Interviewer: A helical face studded with acidic side chains, arginines close by, and an exposed hydrophobic patch: a binder here has to reconcile all of them. The target is a bacterial HicB-like antitoxin domain protein, and the binder is an antibody Fv.

Target sequence: MLKNLDRVKVVLKNGEDGYILAECPSIPGCRSQGKTRAEAITNIREAAELCLDVRRGEGWPLFEEPHTPIDPRADVIELEL

Starting design: VH: EVQLVQSGAEVKKPGESLKISCKGSGYSFTTYNIGWVRQMPGKGLEWMGIILPFIDMKRYSPSFQGQVTISADKSITTAYLQWSSLKASDTAMYYCARRNGGGALGYWGQGTLVTVSS VL: DIVMTQTPLSSPVTLGQPASISCRSSQSLLYGEDTNLLSWLQQRPGQPPRLLIYDASNRDSGVPDRFSGSGAGTDFTLKISRVEAEDVGVYYCMQHLRLPRTFGGGTKVEIK

The predicted pose of the binder on its target:
Amino acid sequence: MLKNLDRVKVVLKNGEDGYILAECPSIPGCRSQGKTRAEAITNIREAAELCLDVRRGEGWPLFEEPHTPIDPRADVIELEL
Amino acid sequence: EVQLVQSGAEVKKPGESLKISCKGSGYSFTTYNIGWVRQMPGKGLEWMGIILPFIDMKRYSPSFQGQVTISADKSITTAYLQWSSLKASDTAMYYCARRNGGGALGYWGQGTLVTVSS
Amino acid sequence: DIVMTQTPLSSPVTLGQPASISCRSSQSLLYGEDTNLLSWLQQRPGQPPRLLIYDASNRDSGVPDRFSGSGAGTDFTLKISRVEAEDVGVYYCMQHLRLPRTFGGGTKVEIK
Repeated sequence: MLKNLDRVKVVLKNGEDGYILAECPSIPGCRSQGKTRAEAITNIREAAELCLDVRRGEGWPLFEEPHTPIDPRADVIELEL
Repeated sequence: EVQLVQSGAEVKKPGESLKISCKGSGYSFTTYNIGWVRQMPGKGLEWMGIILPFIDMKRYSPSFQGQVTISADKSITTAYLQWSSLKASDTAMYYCARRNGGGALGYWGQGTLVTVSS
Repeated sequence: DIVMTQTPLSSPVTLGQPASISCRSSQSLLYGEDTNLLSWLQQRPGQPPRLLIYDASNRDSGVPDRFSGSGAGTDFTLKISRVEAEDVGVYYCMQHLRLPRTFGGGTKVEIK
């Protein structure tokens, strides 16, 4: 059994309004934000659950290769789902 | 301060439609998910589903899939729960709730009592 | 679905005495290395639910320290060290590890 499907990369960055933006590049449309880094991580986890549930229900691939390469200087974490 | 204010109590007949509301204030509405919770008279809490306004995404508990519609209007910071055809078994208190900074339901509306009877 | 089982269903207590409520989940609620995604809610008569404890053991803002949460994995406990009249109500555990989110059946605390 492969555990790689339980983890995704999340890119975090500062927004213009003081919020921390979060997205999962491998899950199309999966974005969120939070007032702090910890909140953004919690919020993106729930967004990812929802997005993957939709994709599973539609029979789509759960993950896709991002069209834009991840900036090597970006704040990137791996998120357990 | 974070507040969730729900629309008032409703008395309806079977077969009628209904849309109840939950207006959020004191925070960035699109940043946090809004969940809906049912409590039938004298019974416990049941999670119905959730909407994330940031990406216009929603999900339902399997028990409620196809039974209700969850939606939101970001321009007025309001979430909705809607029935196209009410049943007597829909008689219950309905709460909206928002997560705190973690995943726990830290903010709750005051509830909307829906009574469906002939 | 993760099934949440609470015991007891009813806990009549004498004022000033402790109360203890158990919640068991059908799956581990551990997320990562050390965070259990379990919360406790209080519902006083005629009121909406109120968050008491998040992540198994952390009190929410404004919650008196007579309330404490403990446990990990599949077994969790809420304790009230000295029950006061205002603590009458129904207490629920809730998991937020998986969709759908699920609640325990509730435990009624009342004064005898």

Designer: Every structure and binding effect we discuss is computed, and none is measured. H: and L: mark the binder's heavy and light chains, and unprefixed residues are the target's. Numbering is sequential along each chain. Each variant is compared with the incumbent, the best design so far.

Interviewer: Does L:L97R hurt binding?

Designer: No, it is predicted to help, and it becomes the incumbent. This CDR-L3 leucine offers only a backbone hydrogen bond to R45. Arginine keeps that, adding a salt bridge to E80 and a hydrogen bond to the L81 backbone. These apparently outweigh the like charge of nearby R45.

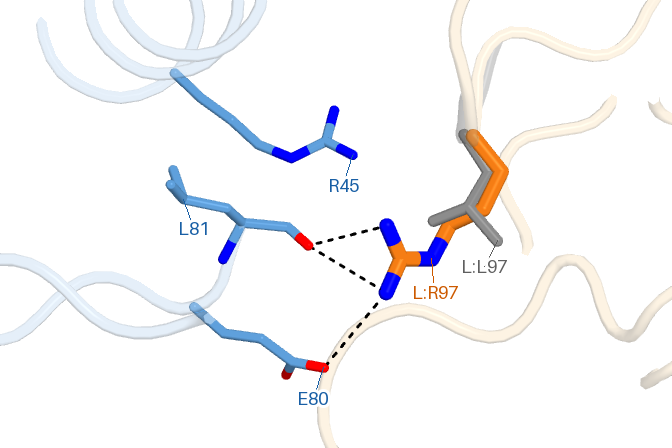
L:L97R beside R45, E80 and L81, with the old side chain gray, the new one orange and target residues blue. These views use one predicted model apiece and draw its polar contacts as dashes; only those that persist from model to model count as bonds in the text.

Interviewer: Evaluate H:F54L: better binder, worse binder, or equivalent?

Designer: Equivalent in the predictions, so the incumbent stays. In CDR-H2, phenylalanine lies against R31, S32 and Q33. Leucine still covers R31 and S32, which seems sufficient, although it misses Q33 and H:T31 loses its hydrogen bond there.

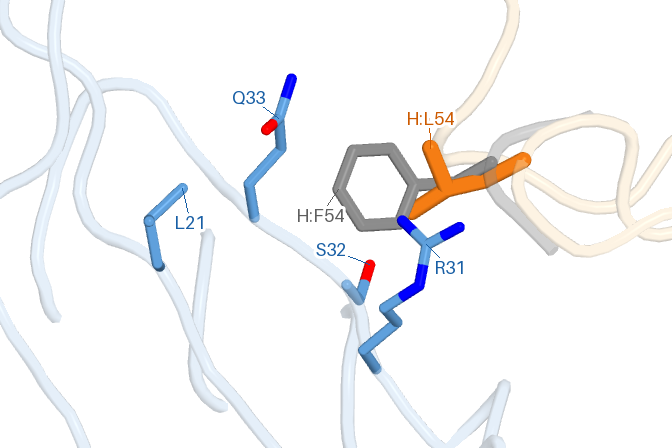
H:F54L with L21, R31, S32 and Q33.

Interviewer: What is the predicted effect of H:F54L + H:M57L + H:G102S?

Designer: None, and they are not kept. H:L54 retains only S32, while H:L57 adds V54 to methionine's contacts with L50 and C51. H:S102, like the glycine, only grazes the target. Small gains and losses could be cancelling.

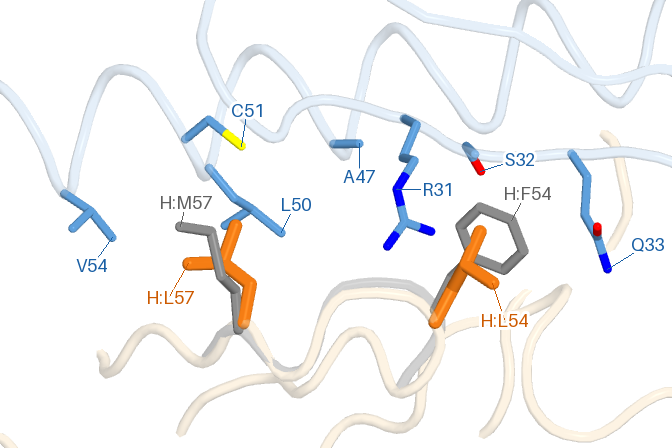
H:M57L and H:F54L with R31, S32, Q33, L50, C51 and V54.

Interviewer: Does H:N33R hurt binding?

Designer: Yes, predicted binding weakens. The CDR-H1 asparagine hydrogen-bonds to E46. Arginine forms a salt bridge with E46 and bonds to its backbone, but L:R101 loses its own bridge to that glutamate. The newcomer seems to displace an existing partner.

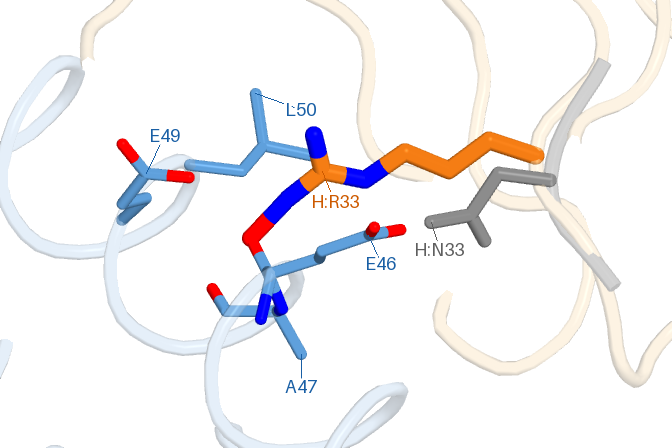
H:N33R with E46, A47, E49 and L50.

Interviewer: Is H:F54Q better, worse or equivalent?

Designer: A worse binder, as modelled. Glutamine only brushes R31 and S32, and neighbouring contacts of H:L52 with L50 and H:M57 with C51 disappear. Since leucine is tolerated, the position probably needs a hydrophobic side chain more than an aromatic ring.

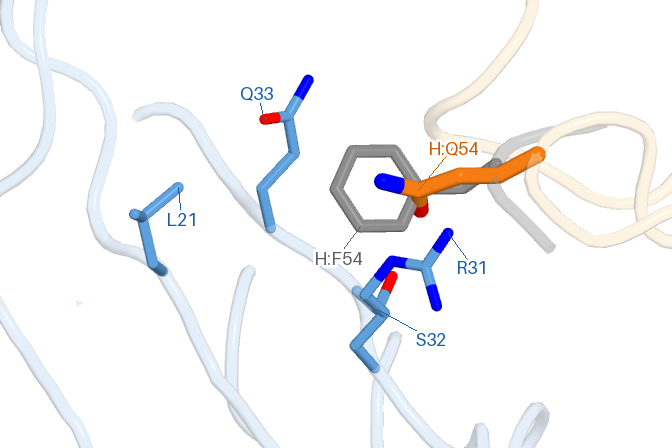
H:F54Q with L21, R31, S32 and Q33.

Interviewer: A verdict on the expected consequence of H:S28D?

Designer: None. Serine in CDR-H1 rests against Y19, while aspartate hydrogen-bonds to Y19 and Q33. Those bonds may only repay the cost of taking water away from a carboxylate. Serine stays.

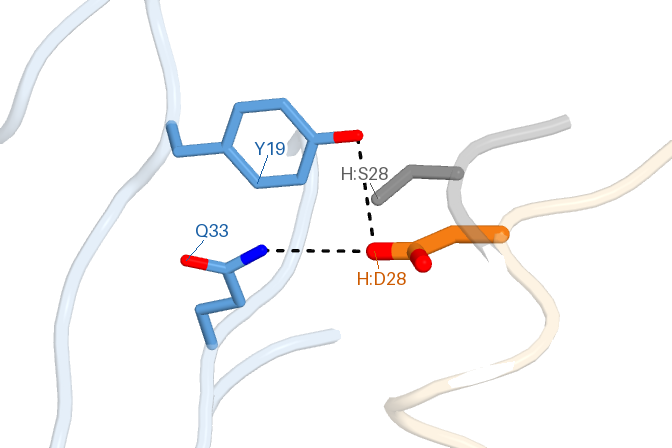
H:S28D with Y19 and Q33.

Interviewer: Does L:R97E hurt?

Designer: Yes, it hurts computed binding. Glutamate finds a salt bridge with K3 but gives up arginine's links to R45, E80 and L81. Together with the leucine comparison, this suggests that a positive side chain reaching E80 is the better match.

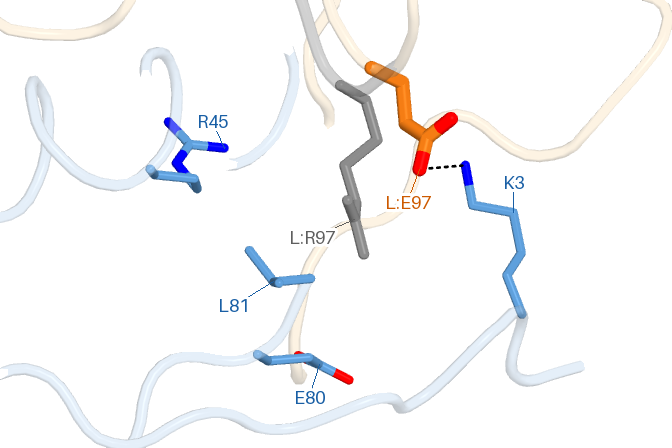
L:R97E with K3, R45, E80 and L81.

Interviewer: Evaluate H:T30I + H:M57I + H:G102A.

Designer: A better binder by prediction, and all three edits enter the incumbent. H:I57 keeps methionine's contacts with L50 and C51 and extends to V54. H:I30 and H:A102 only skim Q33 and T42 respectively, as their predecessors do. Fuller coverage of the hydrophobic patch is a plausible reason, but no variant isolates any of these edits.

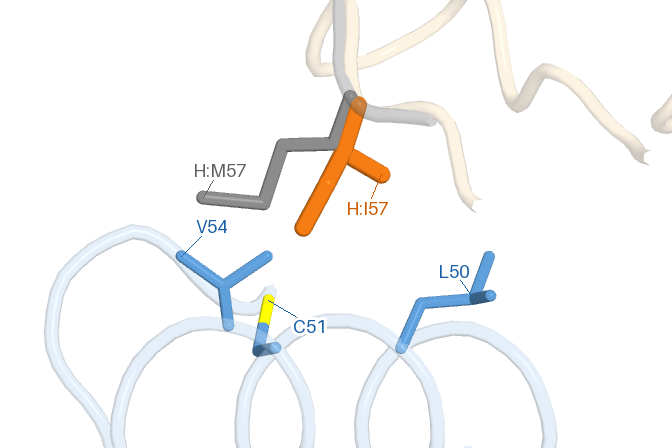
H:M57I with L50, C51 and V54.

Interviewer: The modelled effect of H:A102Y?

Designer: None, so alanine remains. Either side chain makes only glancing contact with T42. This CDR-H3 position appears to have room for a ring but little for it to grip.

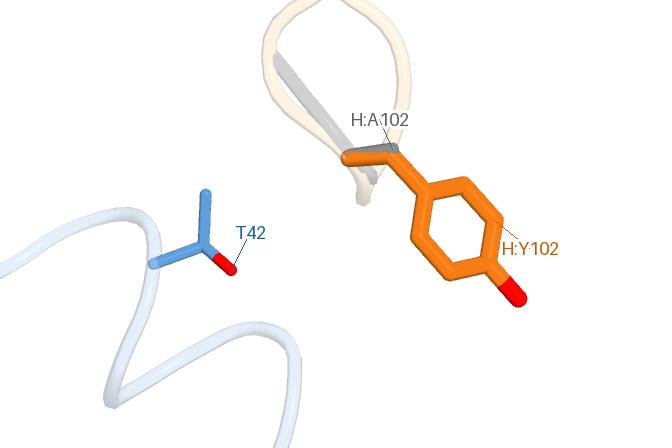
H:A102Y with T42.

Interviewer: Does L:R101K hurt binding?

Designer: Yes, the prediction is worse. This CDR-L3 arginine forms salt bridges with E46 and E49, whereas lysine holds only E46. The backbone hydrogen bond from H:G101 to T42 also goes. Charge is unchanged, so arginine's broad guanidinium group is probably what lets it span the glutamates.

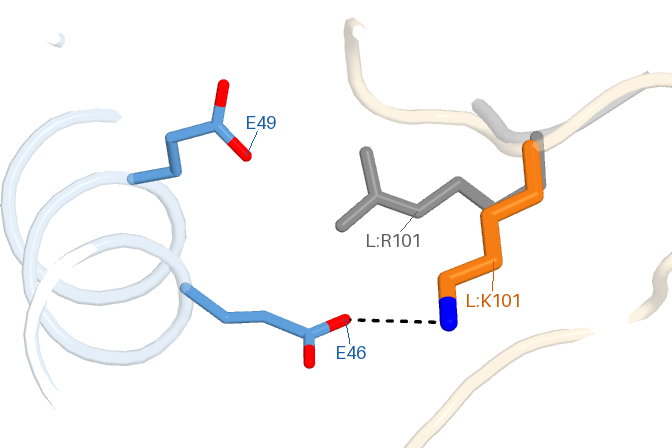
L:R101K with E46 and E49.

Interviewer: Better, worse or equivalent for L:L99R?

Designer: Equivalent, as computed, and leucine stays. Leucine sits against E49 and L50. Arginine keeps L50 and pairs with D53, but L:R101 loses its bridge to E49. That looks like an even trade of salt bridges.

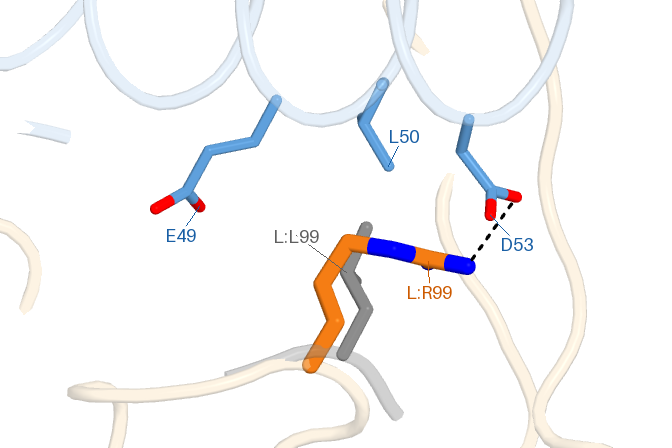
L:L99R with E49, L50 and D53.

Interviewer: Sum up the predicted consequence of H:S28F.

Designer: Decline. Phenylalanine contacts Y19 just as serine does and gains no partner, while H:G101 loses its backbone bond to T42. With aspartate tolerated, a large nonpolar ring may fit poorly here, though the local contacts do not show why.

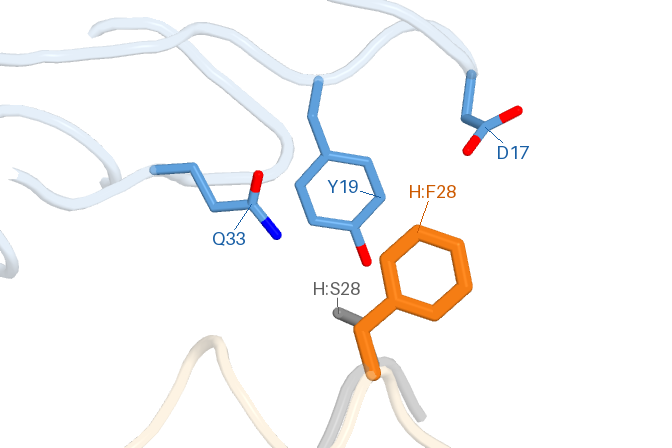
H:S28F with D17, Y19 and Q33.

Interviewer: Does L:E33Q hurt?

Designer: No, predicted binding is essentially unchanged, and the incumbent stands. Neither glutamate nor glutamine holds a lasting contact from this CDR-L1 position, so its charge seems to matter little.

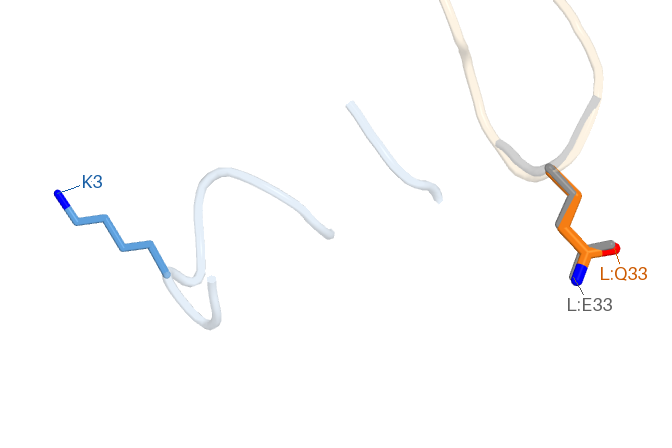
L:E33Q with K3.

Interviewer: Evaluate H:K58S: better, worse or equivalent?

Designer: Better in the model, and it is carried forward. Neither lysine nor serine consistently touches the target from this CDR-H2 position. Nearby, H:L52 picks up L50 while H:I57 lets go of L50 and C51. The loop may settle differently, but the contacts do not explain the gain.

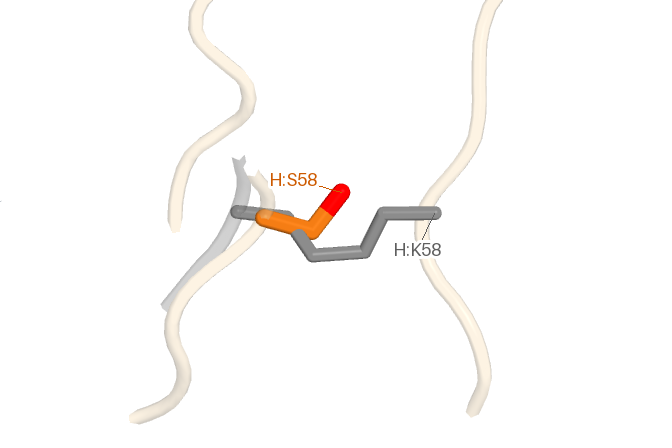
H:K58S, with no target residue close enough to be drawn.

Interviewer: A verdict on the computed effect of H:R99Y?

Designer: None, so it is not adopted. In CDR-H3, arginine hydrogen-bonds to N43 and forms a salt bridge with E46. Tyrosine hardly reaches E46, although H:I50 now meets that residue. Arginine's interactions seem to bring little net benefit.

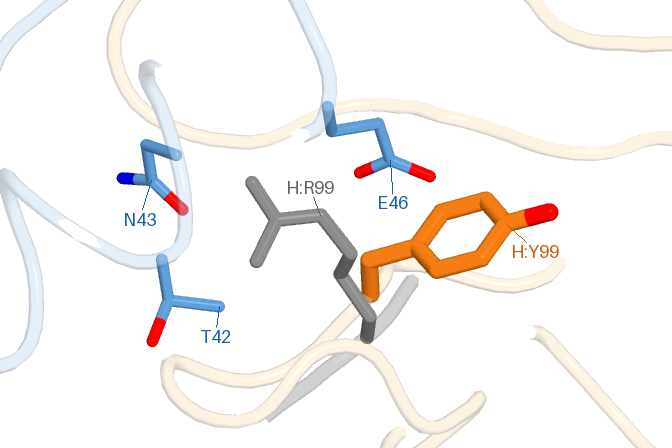
H:R99Y with T42, N43 and E46.

Interviewer: Does H:Y32R + H:L52V + L:Y31R hurt binding?

Designer: Yes, predicted binding is far worse. H:R32 swaps tyrosine's hydrogen bond to E39 for a salt bridge. The shorter H:V52 keeps L50 but loses A47. L:R31 gives up tyrosine's hydrogen bond to the E80 backbone and puts positive charge beside R45. Other heavy-chain contacts with Y19, Q33 and N43 vanish too. Repulsion and poorer packing may both contribute, but the blame cannot be assigned to one edit.

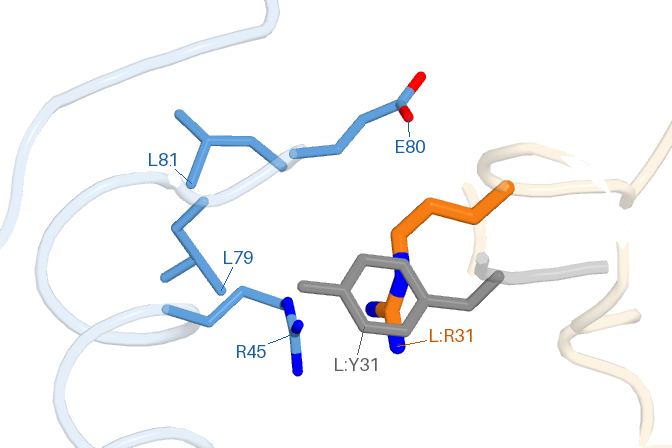
L:Y31R with R45, L79, E80 and L81.

Interviewer: Is H:R99T better, worse or equivalent?

Designer: Better, by prediction, and it becomes the incumbent. Threonine gives up arginine's bonds to N43 and E46 and merely brushes E46, so no new contact accounts for the gain. H:N33 and L:R101 already serve that glutamate, and a small neutral residue may ease crowding around it. That would fit bulky tyrosine bringing no benefit.

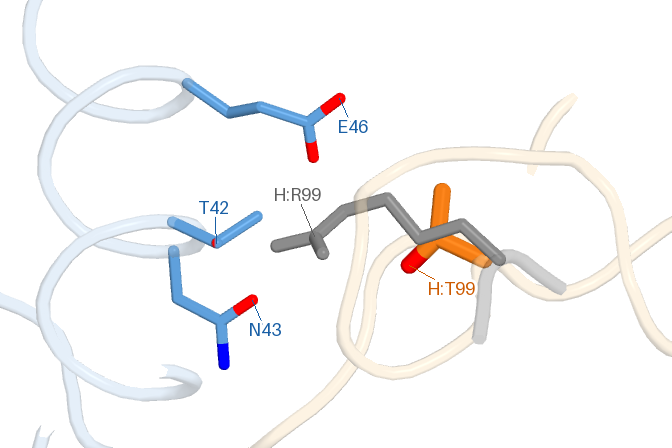
H:R99T with T42, N43 and E46.

Interviewer: Which design ranks highest overall?

Designer: The one carrying L:L97R + H:T30I + H:M57I + H:G102A + H:K58S + H:R99T. It is predicted to bind far better than the start, and its interface is modelled with confidence.

Final design: VH: EVQLVQSGAEVKKPGESLKISCKGSGYSFITYNIGWVRQMPGKGLEWMGIILPFIDISRYSPSFQGQVTISADKSITTAYLQWSSLKASDTAMYYCARTNGAGALGYWGQGTLVTVSS VL: DIVMTQTPLSSPVTLGQPASISCRSSQSLLYGEDTNLLSWLQQRPGQPPRLLIYDASNRDSGVPDRFSGSGAGTDFTLKISRVEAEDVGVYYCMQHRRLPRTFGGGTKVEIK

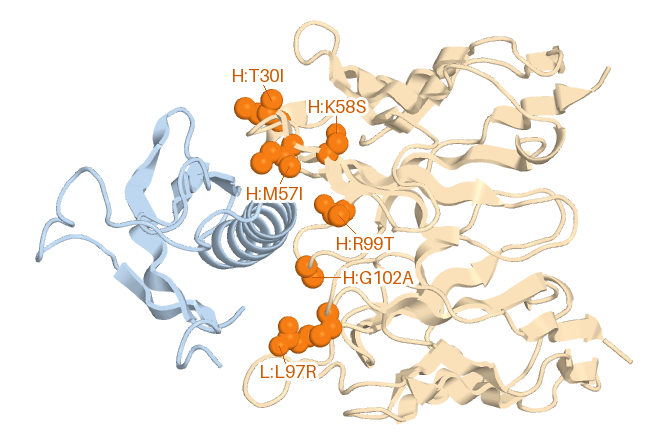
The whole final complex, with the target pale blue, the binder pale orange and side chains that differ from the start as orange spheres.

Interviewer: What does this target want from a binder?

Designer: The predictions favor arginine at particular places: L:R97 reaching E80 and L81, and L:R101 spanning E46 and E49. Around E46, they prefer the compact, neutral H:N33 and H:T99 to more arginines. They also favor a hydrophobic residue against R31 and S32, either H:F54 or leucine, and a small polar one such as H:S28 by Y19. H:S58 is preferred to lysine for unclear reasons, and H:I30, H:I57 and H:A102 are supported only as a group.

In the modelled interface, H:I50, H:L52 and L:L99 cover L50, H:R59 pairs with D53, and H:Y32 and L:Y31 hydrogen-bond to E39 and the E80 backbone respectively. The predictions argue against changing those tyrosines to arginine while shortening H:L52. They also disfavor glutamine for H:F54, phenylalanine for H:S28, lysine for L:R101, and new salt bridges that come at the expense of the light chain's hold on E46 or E80.